Biochemist: The target is a zinc finger DksA/TraR C4-type domain-containing protein from Actinomycetota.

Target sequence: MLDEATLSRLRSALEEQRENLRKEISEHGADPDSDEVQLDIERGFSDSAHSTAERSRLLSVVRALRSNLRDVERALAKIQLGTYGTCESCGRPISVERLEAIPWALLCIDCKRKGMAR

Starting nanobody, numbered sequentially along the chain: QVQLVESGGGLVQAGGSLRLSCAASGFTFGNDAYAWFRRAPGKEREFVAYITNFGSLTEYTDSVKGRFTISRDHAKNTVSLQMNSLRPEDTAVYYCAKDVRPSDYNDNYWGQGTRVTVSA

Predicted complex (target, then binder):
């Protein structure tokens, strides 16, 4: 179980990451409040001279940023619910070392590596 | 796109050392992580080592702890696996993987692999 000082620091890191991600999404011409709507990105690029390769790269970046934002928001919600630091797959604790490195982690390393192996 | 190219495999006698390298190219998200997996003949791919993009966390499977070291070089955009005290059981094709969503399940990008053979 996380002590209060560690939890407070991680909450602050998550809040900062949320704001950074929202800013980055906006800087790429996408709506940070949109839920993986690719049409917004394509509308933003439809009038430009971007190559197909450039558009594909930008869409990939925005998709990754939105995925990270969703994970950050989920982690913050778990702090409010009192379940932060618990693996969503197996229910075991996520290590403090893992949470310090990845505050938005939703899986313990065992579950993460099983997913990667597939 | 994202490409991963492994190198450094080869034939080595038991007790020897090898250093594997993985050159990454293409886009990066800054929150990526990297891993090494291996596949021995007739077996499924198994986890070896994991590192966060900035090296703040490393994780290893038990059978390689103390013998293998994963490291990250940002300037060269490479991930390395230093393998010491090699055993015949370490014989496998070693794969580099890029983990673009360390928080949750996701598809990973994989290299083509580099073969390591450890003779008795």
């Amino acid at each position: 179980m996380l002590d209060e000082a560690t939890l407070s620091r991680l909450r602050s890191a998550l809040e900062e990451q949320r704001e950074n991600l929202r800013k980055e999404i906006s800087e790429h011409g996408a709506d940070p409040d949109s839920d993986e709507v690719q049409l917004d990105i394509e509308r933003g690029f439809s009038d430009s001279a971007h190559s197909t390769a450039e558009r594909s790269r930008l869409l990939s970046v925005v998709r990754a940023l939105r995925s990270n934002l969703r994970d950050v928001e989920r982690a913050l919600a778990k702090i409010q619910l009192g379940t932060y630091g618990t693996c969503e797959s197996c229910g075991r604790p996520i290590s403090v070392e893992r949470l310090e490195a990845i505050p938005w982690a939703l899986l313990c390393i065992d579950c993460k590596r099983k997913g990667m192996a597939r | 796109q994202v490409q991963l190219v492994e190198s450094g495999g080869g034939l080595v006698q038991a007790g020897g050392s090898l250093r594997l390298s993985c050159a990454a190219s293409g886009f990066t998200f800054g929150n990526d992580a990297y891993a090494w997996f291996r596949r021995a003949p007739g077996k499924e791919r198994e986890f070896v080592a994991y590192i966060t993009n900035f090296g703040s966390l490393t994780e290893y499977t038990d059978s390689v702890k103390g013998r293998f070291t994963i490291s990250r070089d940002h300037a060269k955009n490479t991930v390395s696996l230093q393998m010491n005290s090699l055993r015949p059981e370490d014989t496998a094709v070693y794969y580099c993987a890029k983990d673009v969503r360390p928080s949750d399940y996701n598809d990973n990008y994989w290299g083509q692999g580099t073969r390591v053979t450890v003779s008795a």

Structural biologist: All the structures and changes in binding here are computed predictions, not measurements.

Biochemist: Does the Tyr50Asp variant, altered in CDR2, show enhanced affinity over the starting design, our baseline?

Structural biologist: No, predicted affinity is greatly diminished. The binder's Tyr50 rests against target Met116, while the variant has no reliable bound model. A short, charged side chain is probably a poor substitute for a ring beside nonpolar methionine.

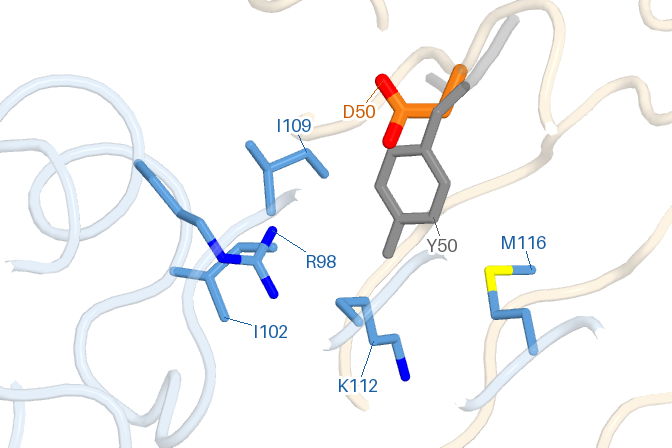
Tyr50Asp near target Ile109 and Met116, with the old side chain gray, the new one orange and target residues blue. Here and below, any dashes link polar atoms that lie close in one sampled model; the text follows the consensus of the predictions, so the two can differ.

Biochemist: Would you expect Ser103Tyr, in CDR3, to loosen the binder's hold?

Structural biologist: Yes, the modelled hold loosens. Ser103 hydrogen-bonds to target Asp71, nestles against target Trp104 and Ala105, and pairs its backbone with target Leu106 and Leu107. The variant's placement is uncertain, but tyrosine may be too bulky here.

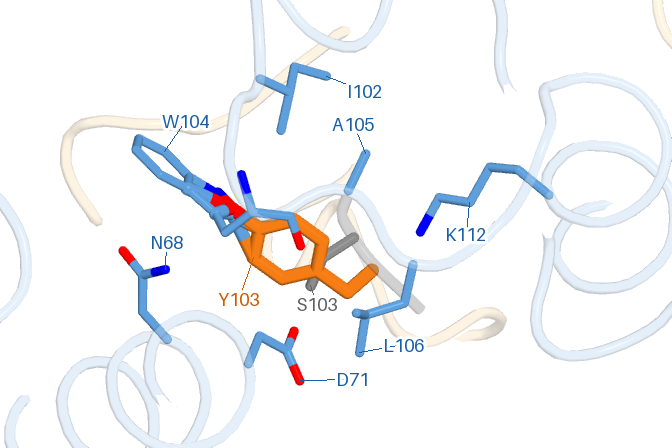
Ser103Tyr beside target Asp71, Trp104 and Ala105.

Biochemist: Does Asn108Phe, also in CDR3, leave binding unchanged?

Structural biologist: No, predicted binding goes down. Asn108 touches target Met116, which might seem a good partner for phenylalanine. With no dependable structure for the variant, the contacts don't explain the loss.

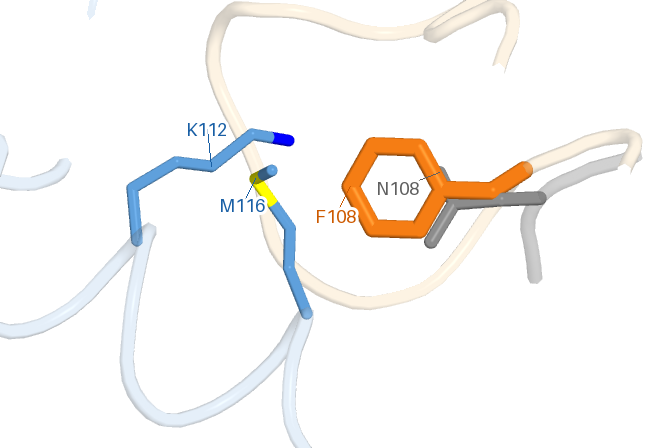
Asn108Phe with target Lys112 and Met116.

Biochemist: Does Asp99Gln, in CDR3, enhance affinity over the baseline?

Structural biologist: No, computed affinity falls sharply. Asp99 forms a salt bridge with target Lys112 and touches target Met116. The variant cannot be placed confidently, but neutral glutamine cannot keep that charge pairing, a likely cause.

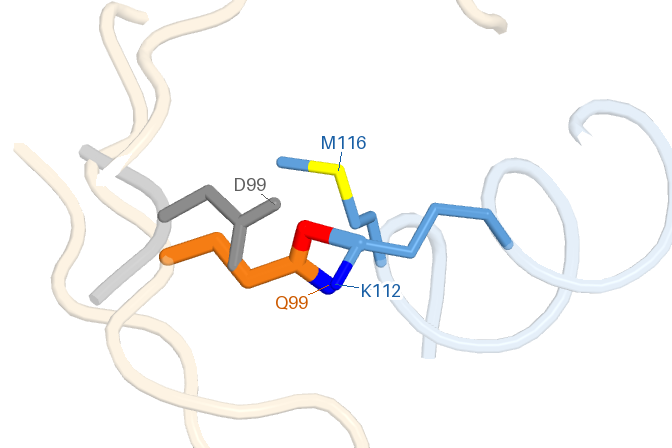
Asp99Gln with target Lys112 and Met116.

Biochemist: Would you expect Asp107Phe, in the same loop, to loosen the hold?

Structural biologist: Yes, it is predicted to loosen. Asp107 has no consistent contact with the target, and the variant's binding position is unclear, so the interface offers no explanation.

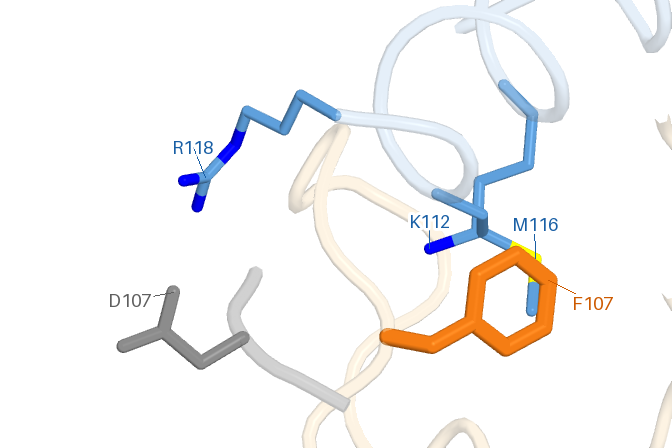
Asp107Phe laid onto the earlier design's pose, with target Lys112, Met116 and Arg118.

Biochemist: Does the CDR3 pair Asp99Met/Arg101Lys leave binding unchanged?

Structural biologist: No, predicted binding drops steeply, with no trustworthy model of the complex. Methionine cannot bridge to target Lys112. The binder's Arg101 forms a salt bridge with target Asp71 and touches target Ser67; lysine keeps its charge but has less reach. Either replacement could contribute.

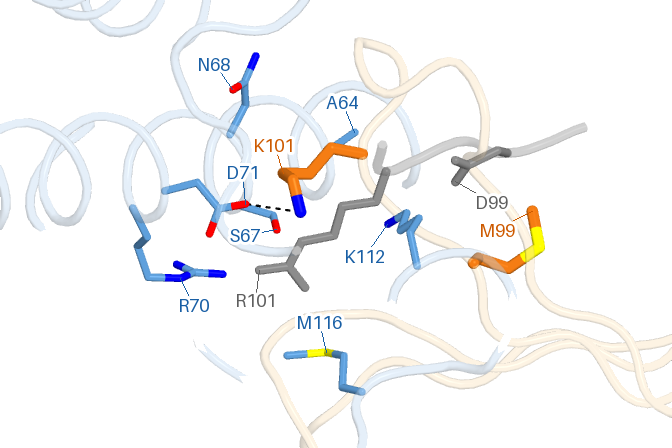
Asp99Met/Arg101Lys with target Ser67, Asp71, Lys112 and Met116.

Biochemist: Does Asp99Ala/Arg101Lys show enhanced affinity over the baseline?

Structural biologist: No, predicted affinity is diminished, though less severely than with methionine. The bound arrangement is again uncertain, leaving that difference unexplained. All these replacements of Asp99 remove the charge facing target Lys112, which suggests it matters.

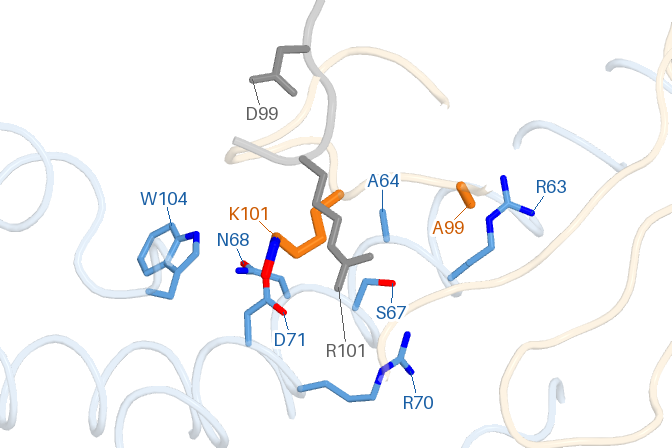
Asp99Ala/Arg101Lys with target Ser67, Arg70 and Asp71.

Biochemist: Would you expect Ser103Arg/Asp104Pro, in CDR3, to loosen the hold?

Structural biologist: Yes, the modelled hold loosens greatly. Serine fits closely against target Asp71, and the binder's Asp104 makes a backbone hydrogen bond to target Lys112. Arginine may crowd the site and proline may distort the loop, but no reliable structure emerges, and their effects aren't separated.

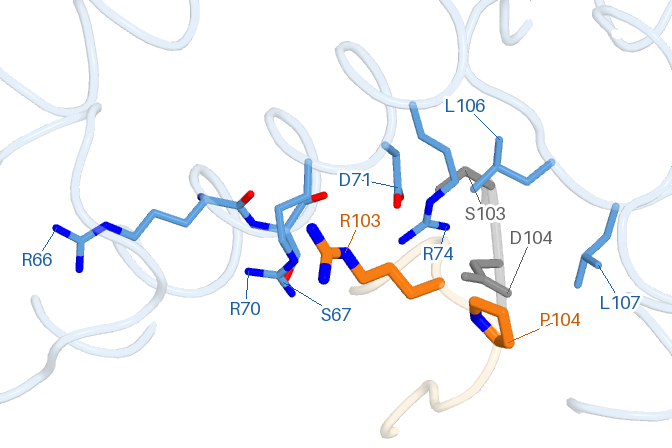
Ser103Arg/Asp104Pro laid onto the earlier design's pose, with target Asp71, Leu106 and Leu107.

Biochemist: Does Ala35Tyr/Leu57Ser leave binding unchanged?

Structural biologist: No, computed binding goes down. Ala35 in CDR1 only grazes target Met116, while Leu57 in CDR2 lies against target Glu97, Arg98 and Ala101. The variant's position is unresolved; added bulk at 35 or lost packing at 57 could be responsible.

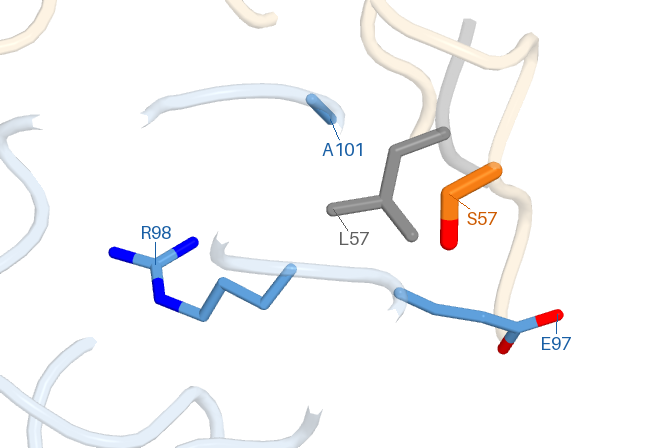
Leu57Ser with target Glu97, Arg98 and Ala101.

Biochemist: Does the Leu57Asn/Tyr105Phe variant show enhanced affinity?

Structural biologist: No, expected affinity is diminished. Tyr105 in CDR3 contacts target Leu107 and Gly115 and hydrogen-bonds to target Ser89. Phenylalanine lacks its hydroxyl, while asparagine makes position 57 polar. Either might hurt, and there is no firm model to say more.

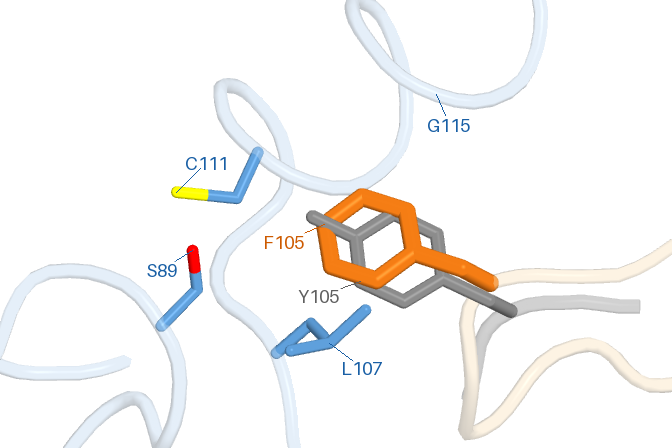
Tyr105Phe with target Ser89, Leu107 and Gly115.

Biochemist: Would you expect Thr52Ile/Arg101Tyr to loosen the hold?

Structural biologist: No, the predicted hold tightens, and this becomes the baseline. In CDR2, Thr52 touches target Ile102, whereas the more hydrophobic isoleucine also reaches target Ala101. Tyr101 trades arginine's salt bridge to target Asp71 for packing against target Leu21, Ala64, Leu65 and Asn68. The binder shifts, and its Glu59 loses a salt bridge to target Arg98. This trial alone cannot credit either replacement.

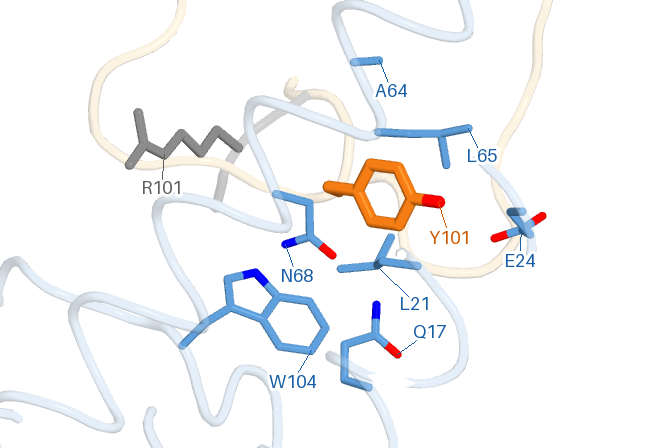
Arg101Tyr, with the old binder laid onto the new pose, near target Leu21, Ala64, Leu65 and Asn68.

Biochemist: Does reverting with Tyr101Arg leave binding unchanged?

Structural biologist: No, predicted binding goes up, giving a new baseline. The binder shifts again, and Arg101 gives up tyrosine's packing to regain the bridge to target Asp71 and a backbone hydrogen bond to target Lys112. Only Thr52Ile now differs from the start, so it earns the credit for the earlier gain, probably through better nonpolar packing.

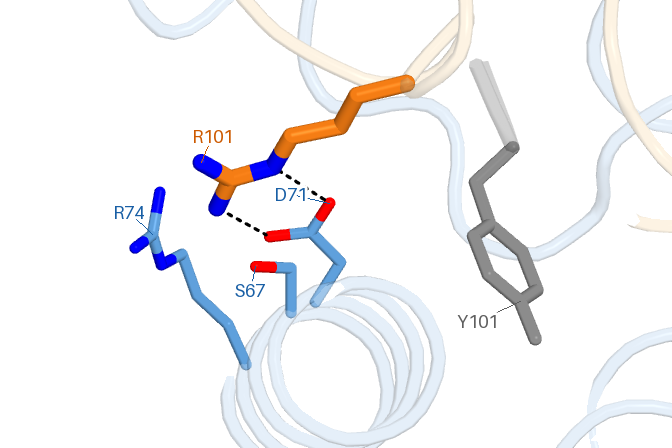
Tyr101Arg, with the old binder laid onto the new pose, near target Ser67, Asp71 and Arg74.

Biochemist: Does Tyr50Asn enhance affinity over this baseline?

Structural biologist: No, modelled affinity is much diminished. Tyr50 here contacts target Ile109 and Met116, while asparagine merely brushes target Arg98 and Ile109. CDR3 also loses hydrogen bonds to target Leu107 and Ser89. Asparagine is neutral, so lost packing seems a better common explanation at this position than charge.

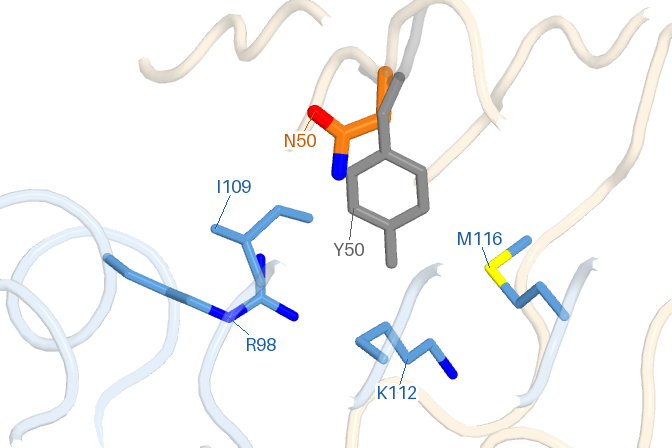
Tyr50Asn with target Arg98, Ile109 and Met116.

Biochemist: Would you expect Tyr50Ile to loosen the hold?

Structural biologist: Yes, the predicted hold is far looser, and the variant has no well-defined placement. Hydrophobicity alone seems insufficient: spanning target Ile109 and Met116 may take tyrosine's long, flat shape.

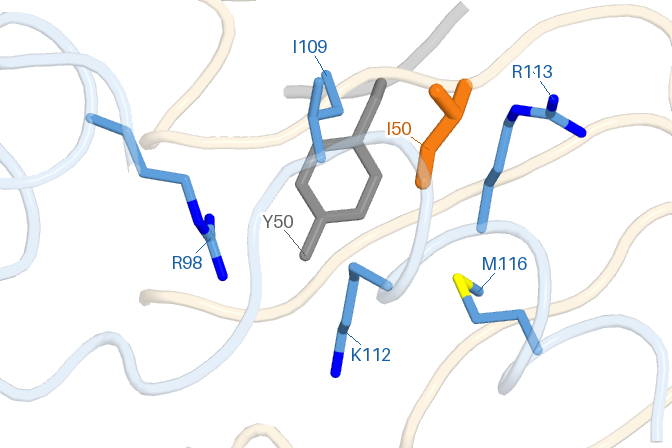
Tyr50Ile with target Ile109, Lys112 and Met116.

Biochemist: Does Asp104Asn leave binding unchanged?

Structural biologist: No, predicted binding rises greatly, and the replacement joins Thr52Ile in the baseline. The binder's Asp104 sits near target Asp71, putting negative charges together. Asparagine instead hydrogen-bonds to that residue and keeps the backbone bond to target Lys112. Turning repulsion into attraction at nearly the same size probably explains the gain. The binder's Val100 also adds a backbone hydrogen bond to target Asn68.

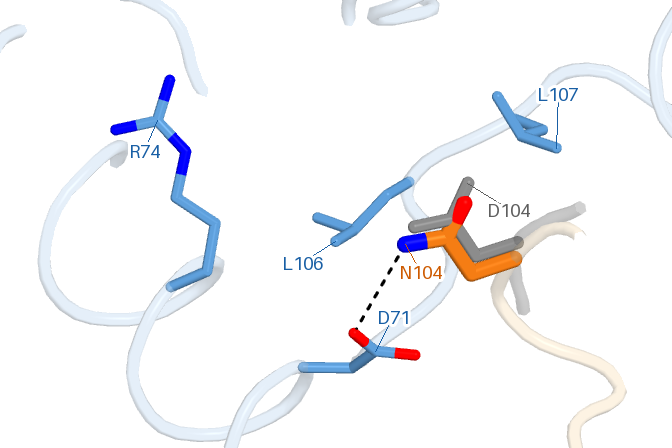
Asp104Asn with target Asp71, Arg74 and Leu106.

Biochemist: Does Pro102Gln, in CDR3, show enhanced affinity over that baseline?

Structural biologist: No, computed affinity is sharply diminished. Proline's backbone hydrogen-bonds to target Arg98; glutamine's bonds to target Trp104 instead, and the residue touches target Ile102. Despite some new contacts elsewhere, the binder's Asn31 loses target Trp104, and its Leu57 loses target Arg98 and Ala101. Proline's rigidity may hold the loop in a favorable shape.

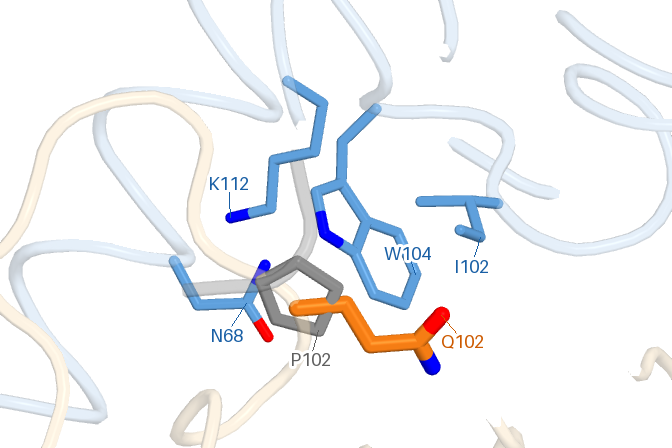
Pro102Gln with target Ile102 and Trp104.

Biochemist: Which design comes out best overall?

Structural biologist: The Thr52Ile/Asp104Asn variant, predicted to bind far better than the start.

Its sequence: QVQLVESGGGLVQAGGSLRLSCAASGFTFGNDAYAWFRRAPGKEREFVAYIINFGSLTEYTDSVKGRFTISRDHAKNTVSLQMNSLRPEDTAVYYCAKDVRPSNYNDNYWGQGTRVTVSA

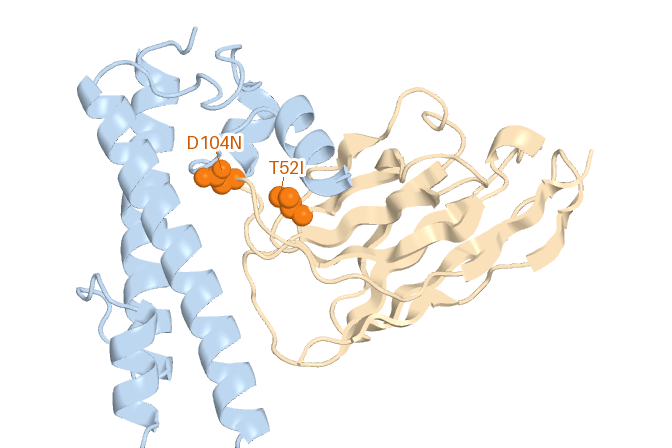
The whole final complex, with the target pale blue, the binder pale orange, and the Thr52Ile and Asp104Asn side chains as orange spheres.

Biochemist: What does this target want from a binder?

Structural biologist: The predictions favor a CDR3 that complements the target's Asp71 and Lys112. On the binder, that means a negative Asp99 facing the lysine, with a positive Arg101, a small Ser103 and a neutral, hydrogen-bonding Asn104 around the aspartate, and Pro102 probably shaping the loop.

In CDR2, they favor aromatic Tyr50 against target Met116 and hydrophobic Ile52 against target Ile102. The binder's Leu57 and Tyr105 also look worth keeping, though that evidence comes only from paired replacements.

They disfavor smaller side chains at binder position 50, losing the charge at 99, glutamine at 102, bulk at 103, a negative charge at 104, and phenylalanine at 107 or 108.